Design review of a minibinder against a RanBP2-type domain-containing protein

The starting design is a 90-residue minibinder that lays three helices and a loop against its target, a RanBP2-type domain-containing protein from Gammaproteobacteria, or possibly one domain of it. Every structure and binding outcome here is predicted, and none is measured.

Target sequence: MEKIFTDQNLMLVVNVQNLLAAEGILGELRNTYASGASGSLAFTEVWPELWIAKRDVARASAVLSALSQQPEQAWICASCVEENPSSFDFCWQCGEPSP

Starting design: SYHAFRIGNRIIYSAEEILRLLSIVESFIERLAKGEEVIQVNLEFVEEQIKIVERKLEELGEDNPEYRKLKKMLEMLREQLEELIEEMRQ

A model of the two together, with the target as the first chain:
Amino acid sequence: MEKIFTDQNLMLVVNVQNLLAAEGILGELRNTYASGASGSLAFTEVWPELWIAKRDVARASAVLSALSQQPEQAWICASCVEENPSSFDFCWQCGEPSP
Amino acid sequence: SYHAFRIGNRIIYSAEEILRLLSIVESFIERLAKGEEVIQVNLEFVEEQIKIVERKLEELGEDNPEYRKLKKMLEMLREQLEELIEEMRQ
């Protein structure tokens, strides 16, 4: 097993796990019980980690690199002319669905 | 030995980083709505992530020009989640 991703925010690590799972790459989460903990030392010293089989590392690195290089396209709401990120299915201002 | 991809390593997030977190929360809500089996993503987890993002947004502060937009995005996602919860009760 090799560590492929880590972050202070568990949500980011879970998101990467889900992205790799969509490509057929199984990942194991570690240190998830320390996420969000508040104490004298624990939170800042222990980050959630995503671990994968060594045989998957090259493919996982390629998938993550390719996704980070894709340009995001924004969309403009027809009703209120607000710009929305491509990941939003509804306008953040008025709730109108994406085209 | 291999690349570890990292998005953030700060306690305080920029407006751009908060926007990215909101996009990820929206994707989690979509997964729940589709009933997709995912690790660590359930209603309780998503509700907790919304609370975390709200705290980061308040740390960013109302003085940031993106604050109102990010706040409205967060509230929209809360409403989407509440609608999903109501549908699941039916």

The binder covers two patches. On a target helix, M11 is surrounded by binder L21, I24, V25, F28 and Q49, while binder F45 and the loop at positions 38 to 40 cover neighbouring residues. On a target loop, the aromatic F88, F90 and W92 meet K69, K72, M73, M76 and L77 of the binder's third helix. The binder's first helix spans both patches, also reaching target S87, F88 and D89. This is the initial working design, the best so far, on which each mutant is built and against which it is judged.

1. Q49V replaces a glutamine in the binder's second helix that rests against target M11. The sequence containing it is predicted to bind far more loosely, and it is set aside. No reliable pose emerges, so the cause is uncertain. Valine is shorter and less suited to a helix, and may fail to cover the methionine.

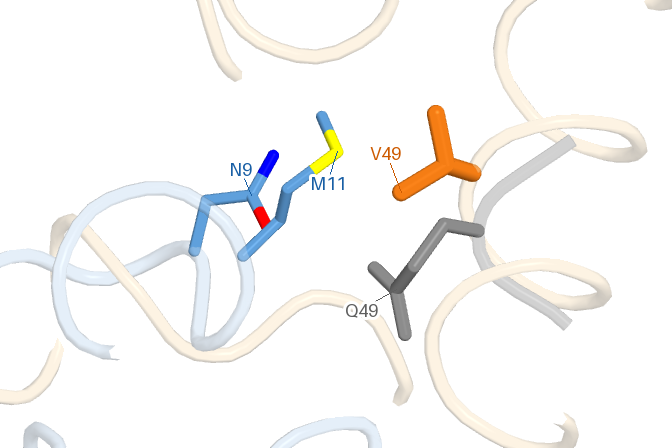
Q49V laid onto the earlier design's pose near target N9 and M11, with the old side chain gray, the new one orange and target residues blue. The close-ups each come from a single predicted structure, whose polar contacts are dashed; some don't hold up in repeat predictions, and the text doesn't count them.

2. L22F puts an aromatic ring in the binder's first helix, where leucine only grazes target F88. The predicted consequence for complex formation is a loss, and L22 stays. The mutant cannot be placed with confidence. Two phenylalanines can stack, but there may be too little room here for the larger side chain.

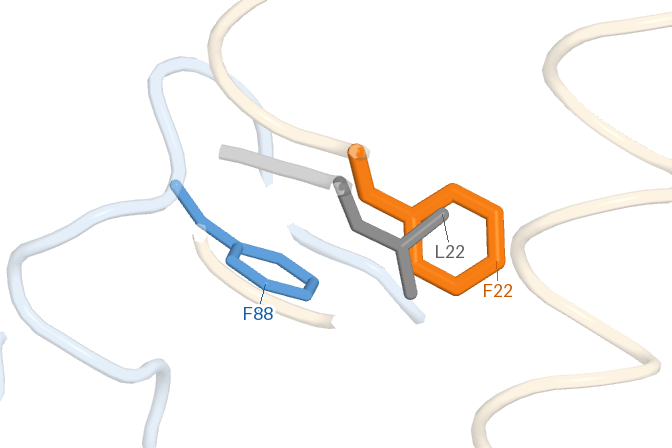
L22F beside target F88.

3. I11H/K72Q changes a binder strand residue that brushes target Q8 and a third-helix lysine lying against target W92 and Q93. The pair appears strongly detrimental to predicted binding and is dropped. There is no dependable pose to inspect. Losing a lysine beside a tryptophan ring could matter, as could a polar histidine in the strand, but the effects cannot be separated.

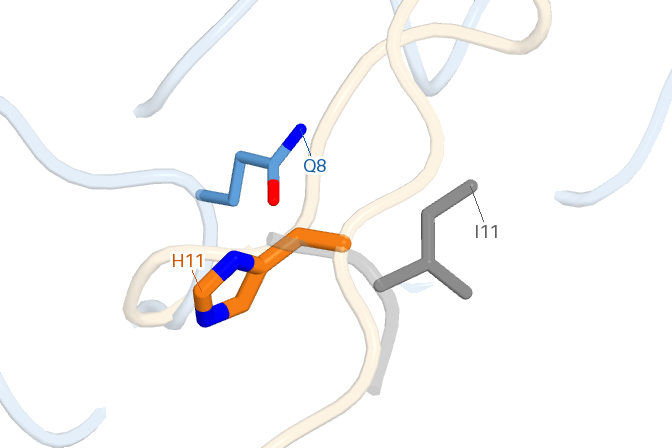
I11H laid onto the earlier design's pose, with target Q8.

4. L21Y/K72T replaces the binder leucine touching target M11 and L12, along with the same lysine at target W92 and Q93. Against the working design, the result is predicted to be a much poorer binder and is not kept. Its placement is unresolved. Tyrosine may crowd the target helix, and threonine may be too short to lie along the tryptophan.

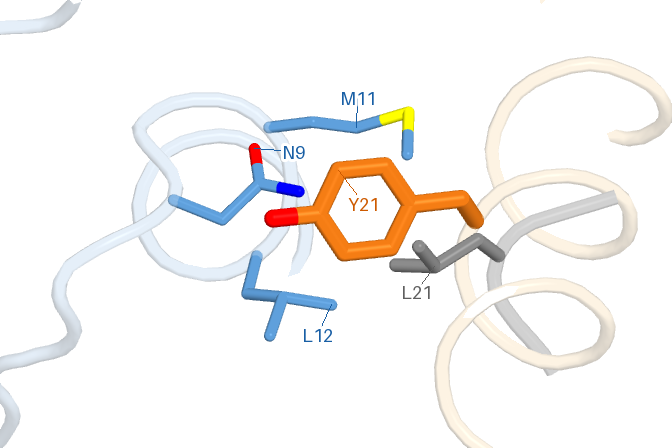
L21Y laid onto the earlier design's pose, with target N9, M11 and L12.

5. I11L/L21Y combines a conservative replacement near target Q8 with tyrosine in place of the leucine on target M11 and L12. Should the pair be adopted, the target is expected to be held far more weakly, so the working design stands. Again no trustworthy pose forms. L21Y is shared with the previous mutant, which casts suspicion on the bulky ring, although it is never tested alone.

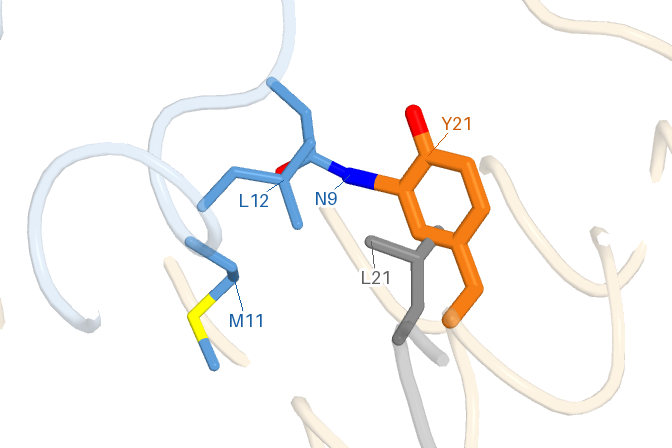
L21Y with target N9, M11 and L12.

6. E30K reverses the charge of a glutamate in the binder's first helix that sits close to the acidic target D89. The sequence containing E30K is predicted to bind far more tightly and becomes the working design. K30 lies against D89 and forms a salt bridge with it. Elsewhere, binder L19 gains contact with target P85, and binder F28 loses target V14. Turning repulsion into attraction is the likely source of the gain.

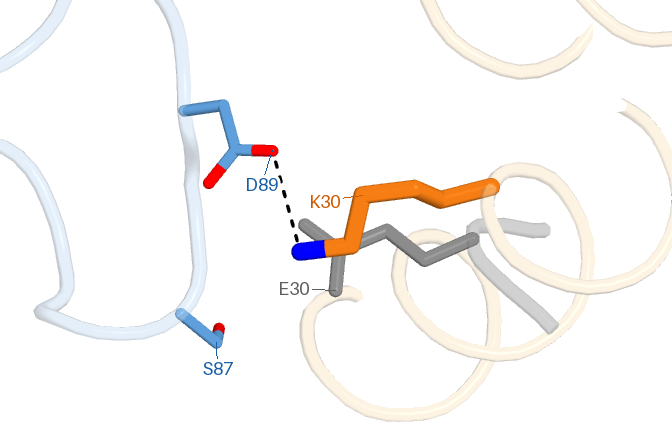
E30K with target S87 and D89.

7. I39A/Q40R alters the binder loop, where I39 touches target Q17 and N18, with a backbone hydrogen bond to the latter, and Q40 touches target V14 and L29. The computed consequence is a large loss of binding, and the loop is left as it was. No convincing pose results. Alanine presumably gives up packing, while arginine may fit poorly against two hydrophobic residues.

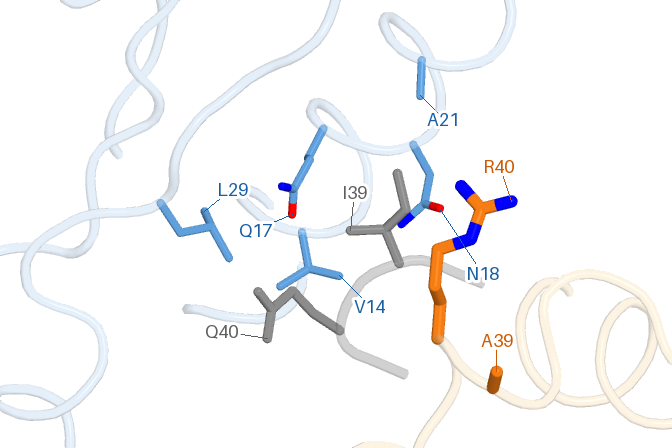
I39A/Q40R laid onto the earlier design's pose, with target V14, Q17, N18, A21 and L29.

8. I24D places an acid in the binder's first helix, where isoleucine sits against target M11 and N15. In the prediction it appears severely detrimental to binding, and I24 stays. The complex has no well-defined arrangement. A plausible reason is that aspartate removes hydrophobic cover from M11 and brings a charge that is costly to bury.

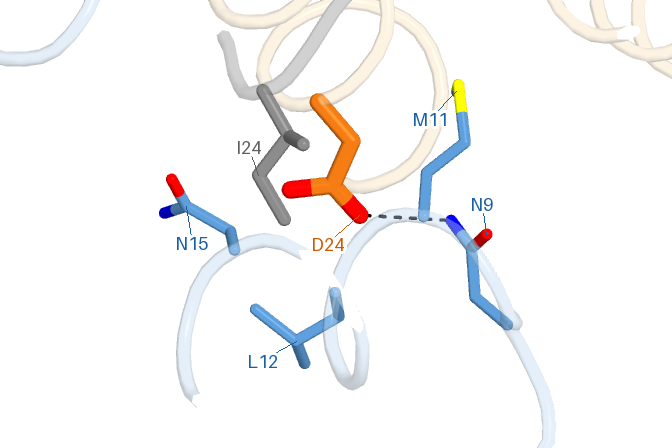
I24D among target N9, M11, L12 and N15.

9. L77M changes a leucine in the binder's third helix that now only just reaches target F88. It is predicted to leave a much poorer binder than the working design and is rejected. Methionine does settle against F88, but the pose shifts. Binder F5 pairs with the target backbone at I4 and T6 and touches the target's own F5, while binder L21 leaves target M11 and L12 and binder L19 leaves target P85. The added contacts apparently do not make up for the displaced ones.

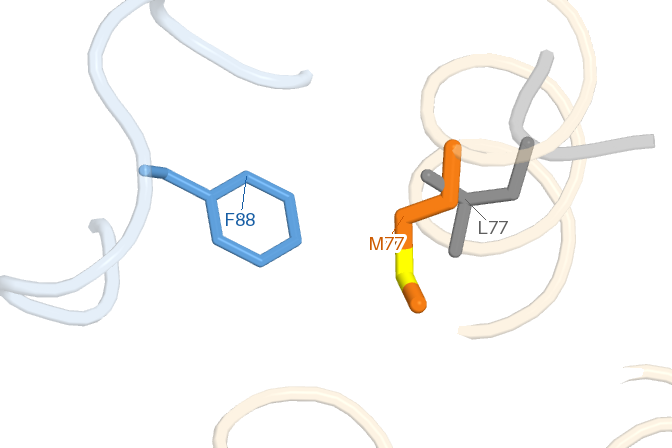
L77M beside target F88.

10. L21V/F45D shortens the binder leucine on target M11 and L12 and puts an acid in place of the second-helix ring covering target L10, M11 and V14. With both adopted, the modelled hold on the target is far weaker, so neither is kept. In a shifted pose, V21 and D45 hardly reach the target, and binder V25 loses M11. Binder I24 picks up target L12, and binder E26 and M76 reach target F90. Lost hydrophobic packing around M11 probably outweighs these additions, with each replacement's share unknown.

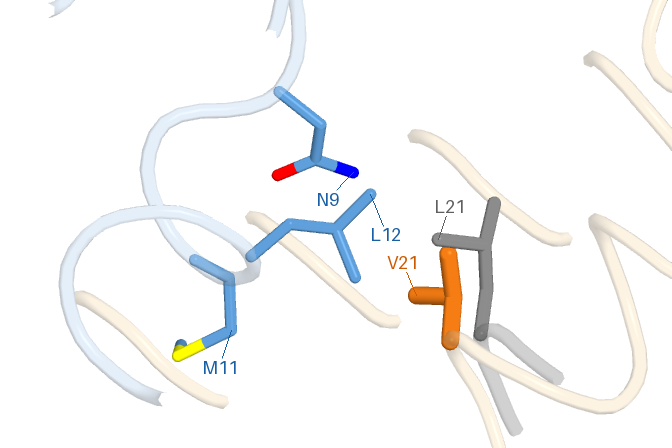
L21V with target N9, M11 and L12.

11. I39T/E48H changes the binder loop isoleucine on target Q17 and N18, plus a second-helix glutamate with no lasting target contact. This sequence is predicted to bind much more loosely and is set aside. T39 keeps the backbone hydrogen bond to N18 but loses the packing, and H48 stays out of contact. Binder K30 and M76 gain target S87 and F90 respectively, while binder L19 loses target P85. The isoleucine side chain may matter, though an indirect effect of E48H remains possible.

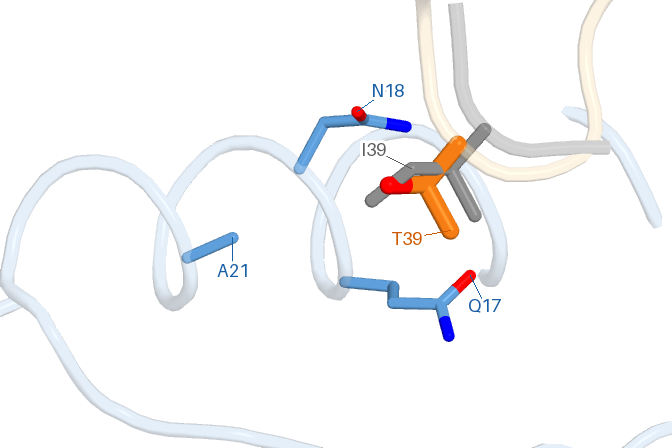
I39T with target Q17, N18 and A21.

12. E26A/K56E removes a binder glutamate that touches target F88 close to D89, and reverses the charge of a second-helix lysine with no steady partner on the target. The predicted consequence for complex formation is a large gain, and both replacements enter the working design. A26 nestles against target S87 and F88, while E56 makes no stable contact. Binder I11 gains a backbone hydrogen bond to target Q8, binder K30 bonds to the backbone of S87, and binder S23 now uses its backbone to bond to S87. Binder L19 loses target P85. Relief of repulsion near D89 is the likeliest explanation, but E26A is not tested alone.

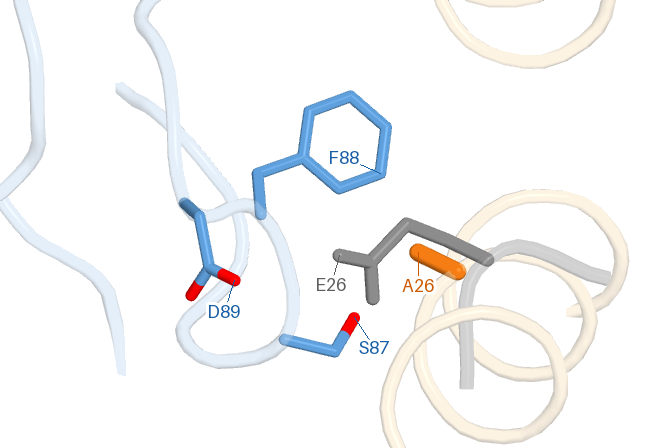
E26A with target S87, F88 and D89.

13. L21Q/S27D replaces the binder leucine on target M11 and L12 and a first-helix serine that skims target S87. The pair appears beneficial to predicted binding and is carried forward. Q21 preserves the packing and adds a hydrogen bond to target N9, as does binder E56, while D27 remains marginal to the interface. Glutamine may suit this site because its slender chain can pack while its amide reaches a polar partner, though the gain belongs to the pair.

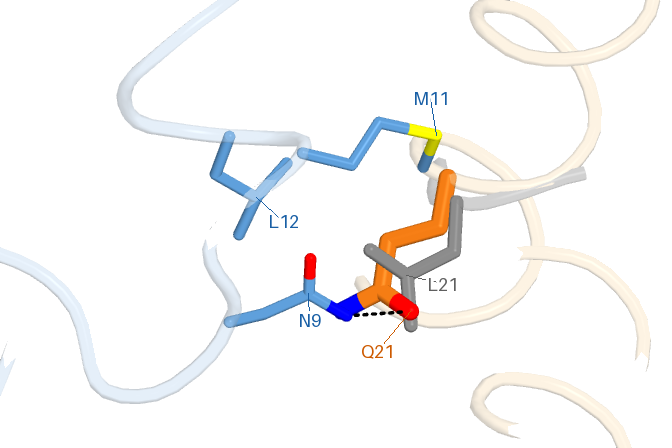
L21Q with target N9, M11 and L12.

14. A26Y/M73W enlarges two binder residues, the alanine on target S87 and F88 and the methionine on target F88 and W92. Against the working design, this is predicted to give a poorer binder, and it is not kept. Y26 instead touches and hydrogen-bonds to target D89, and W73 retains only F88. Binder Y13 and K30 lose their bonds to the target backbone, although binder L19 regains target P85. One or both rings may be too large for a close fit against the target loop.

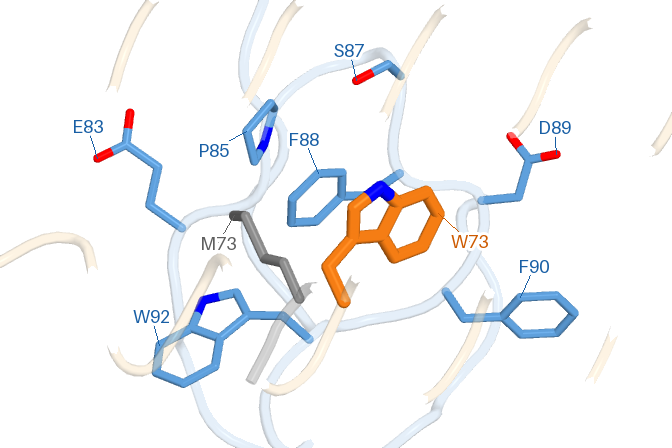
M73W with target E83, P85, S87, F88, D89, F90 and W92.

15. Y13L/V53E replaces a binder strand tyrosine that hydrogen-bonds to target D7 and the backbone of N9, and a second-helix valine at the edge of target M11. Should the pair be adopted, the target is expected to be held about equally tightly, and the working design stays. Both new side chains make only glancing contact. Binder I11 and E56 lose their bonds to target Q8 and N9, while binder Q49 gains one to N9. These polar contacts seem to be exchangeable, unless the two replacements offset each other.

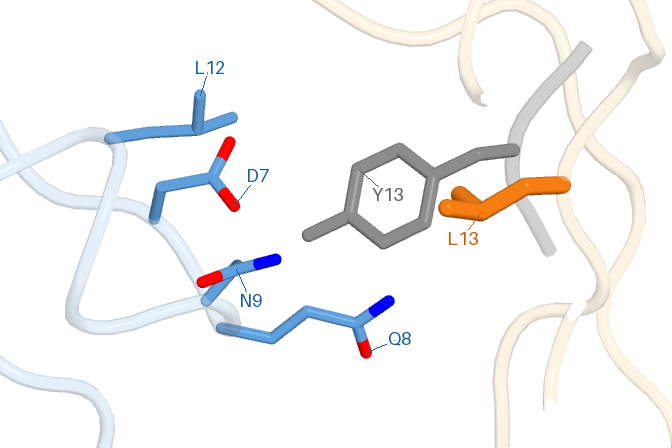
Y13L with target D7, Q8, N9 and L12.

16. Q21M exchanges the binder glutamine that bonds to target N9 and lies on M11 and L12. The sequence containing it is predicted to bind with about unchanged tightness, so Q21 remains. Methionine packs against all three, but the hydrogen bonds to N9 from binder positions 21 and 56 disappear. Added packing may compensate, suggesting that a flexible, unbranched shape matters more here than the amide.

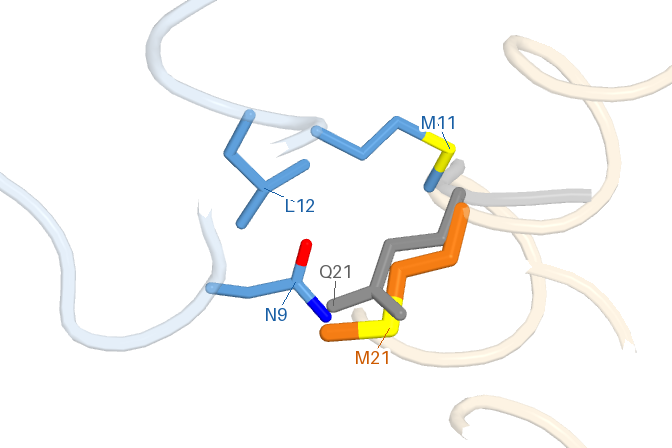
Q21M with target N9, M11 and L12.

17. Y13N/I24S puts small polar residues in place of the binder tyrosine bonded to target D7 and N9 and the isoleucine on target M11 and N15. The computed consequence is a large loss of binding, and the mutant is dropped. The binder takes a different pose, with N13 out of steady contact and S24 against target L12. Since Y13 was replaceable in an earlier pair and I24D alone was costly, losing the isoleucine is the more probable cause.

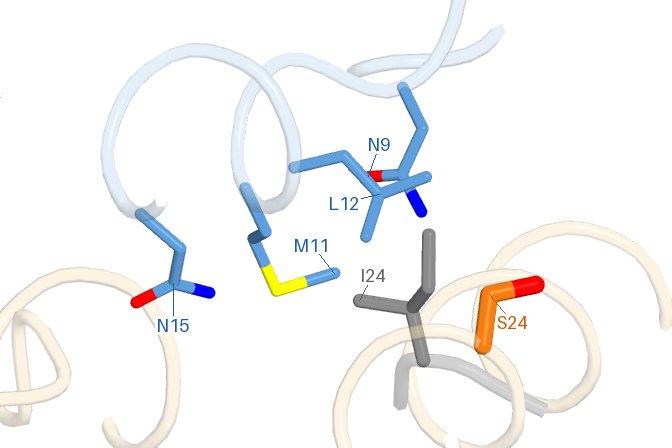
I24S with target N9, M11, L12 and N15.

The best design overall is mutant 13, which carries L21Q/E26A/S27D/E30K/K56E. It is predicted to bind far better than the starting design, and its interface is modelled with confidence.

Final design: SYHAFRIGNRIIYSAEEILRQLSIVADFIKRLAKGEEVIQVNLEFVEEQIKIVERELEELGEDNPEYRKLKKMLEMLREQLEELIEEMRQ

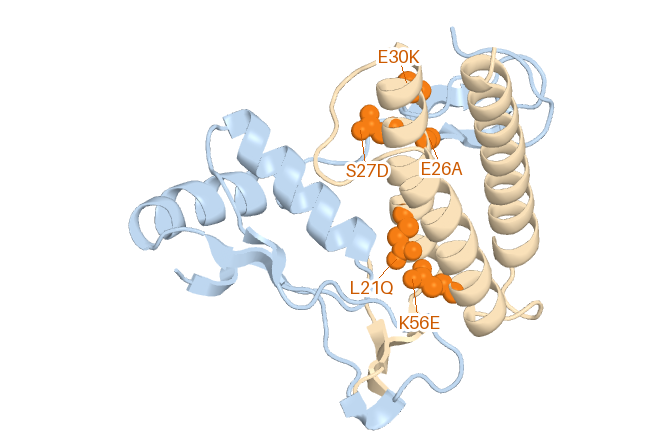
The whole final complex, with the target pale blue, the binder pale orange and side chains that differ from the start as orange spheres.

At the target helix, the predictions favor hydrophobic cover around M11, supplied by binder I24, V25, F28 and F45, with the long side chain of Q49 alongside. Single replacements support keeping I24 and Q49, whereas the case for F45, and for I39 and Q40 in the binder loop, rests on paired changes. Binder position 21 does about equally well with glutamine or methionine, while tyrosine and valine appear only in much poorer mutants. The hydrogen bonds to target D7, Q8 and N9 look more open to change.

At the target loop, the predictions favor lysine at binder position 30 to pair with target D89, and probably a small neutral residue at 26. Binder K69, K72, M73, M76 and L77 supply aliphatic chains across target F88, F90 and W92, and even methionine at 77 unsettles the fit. The changes to avoid are acids at binder position 30 and probably 26, added aromatic bulk facing target F88, and short polar or charged replacements for the hydrophobic residues covering target M11.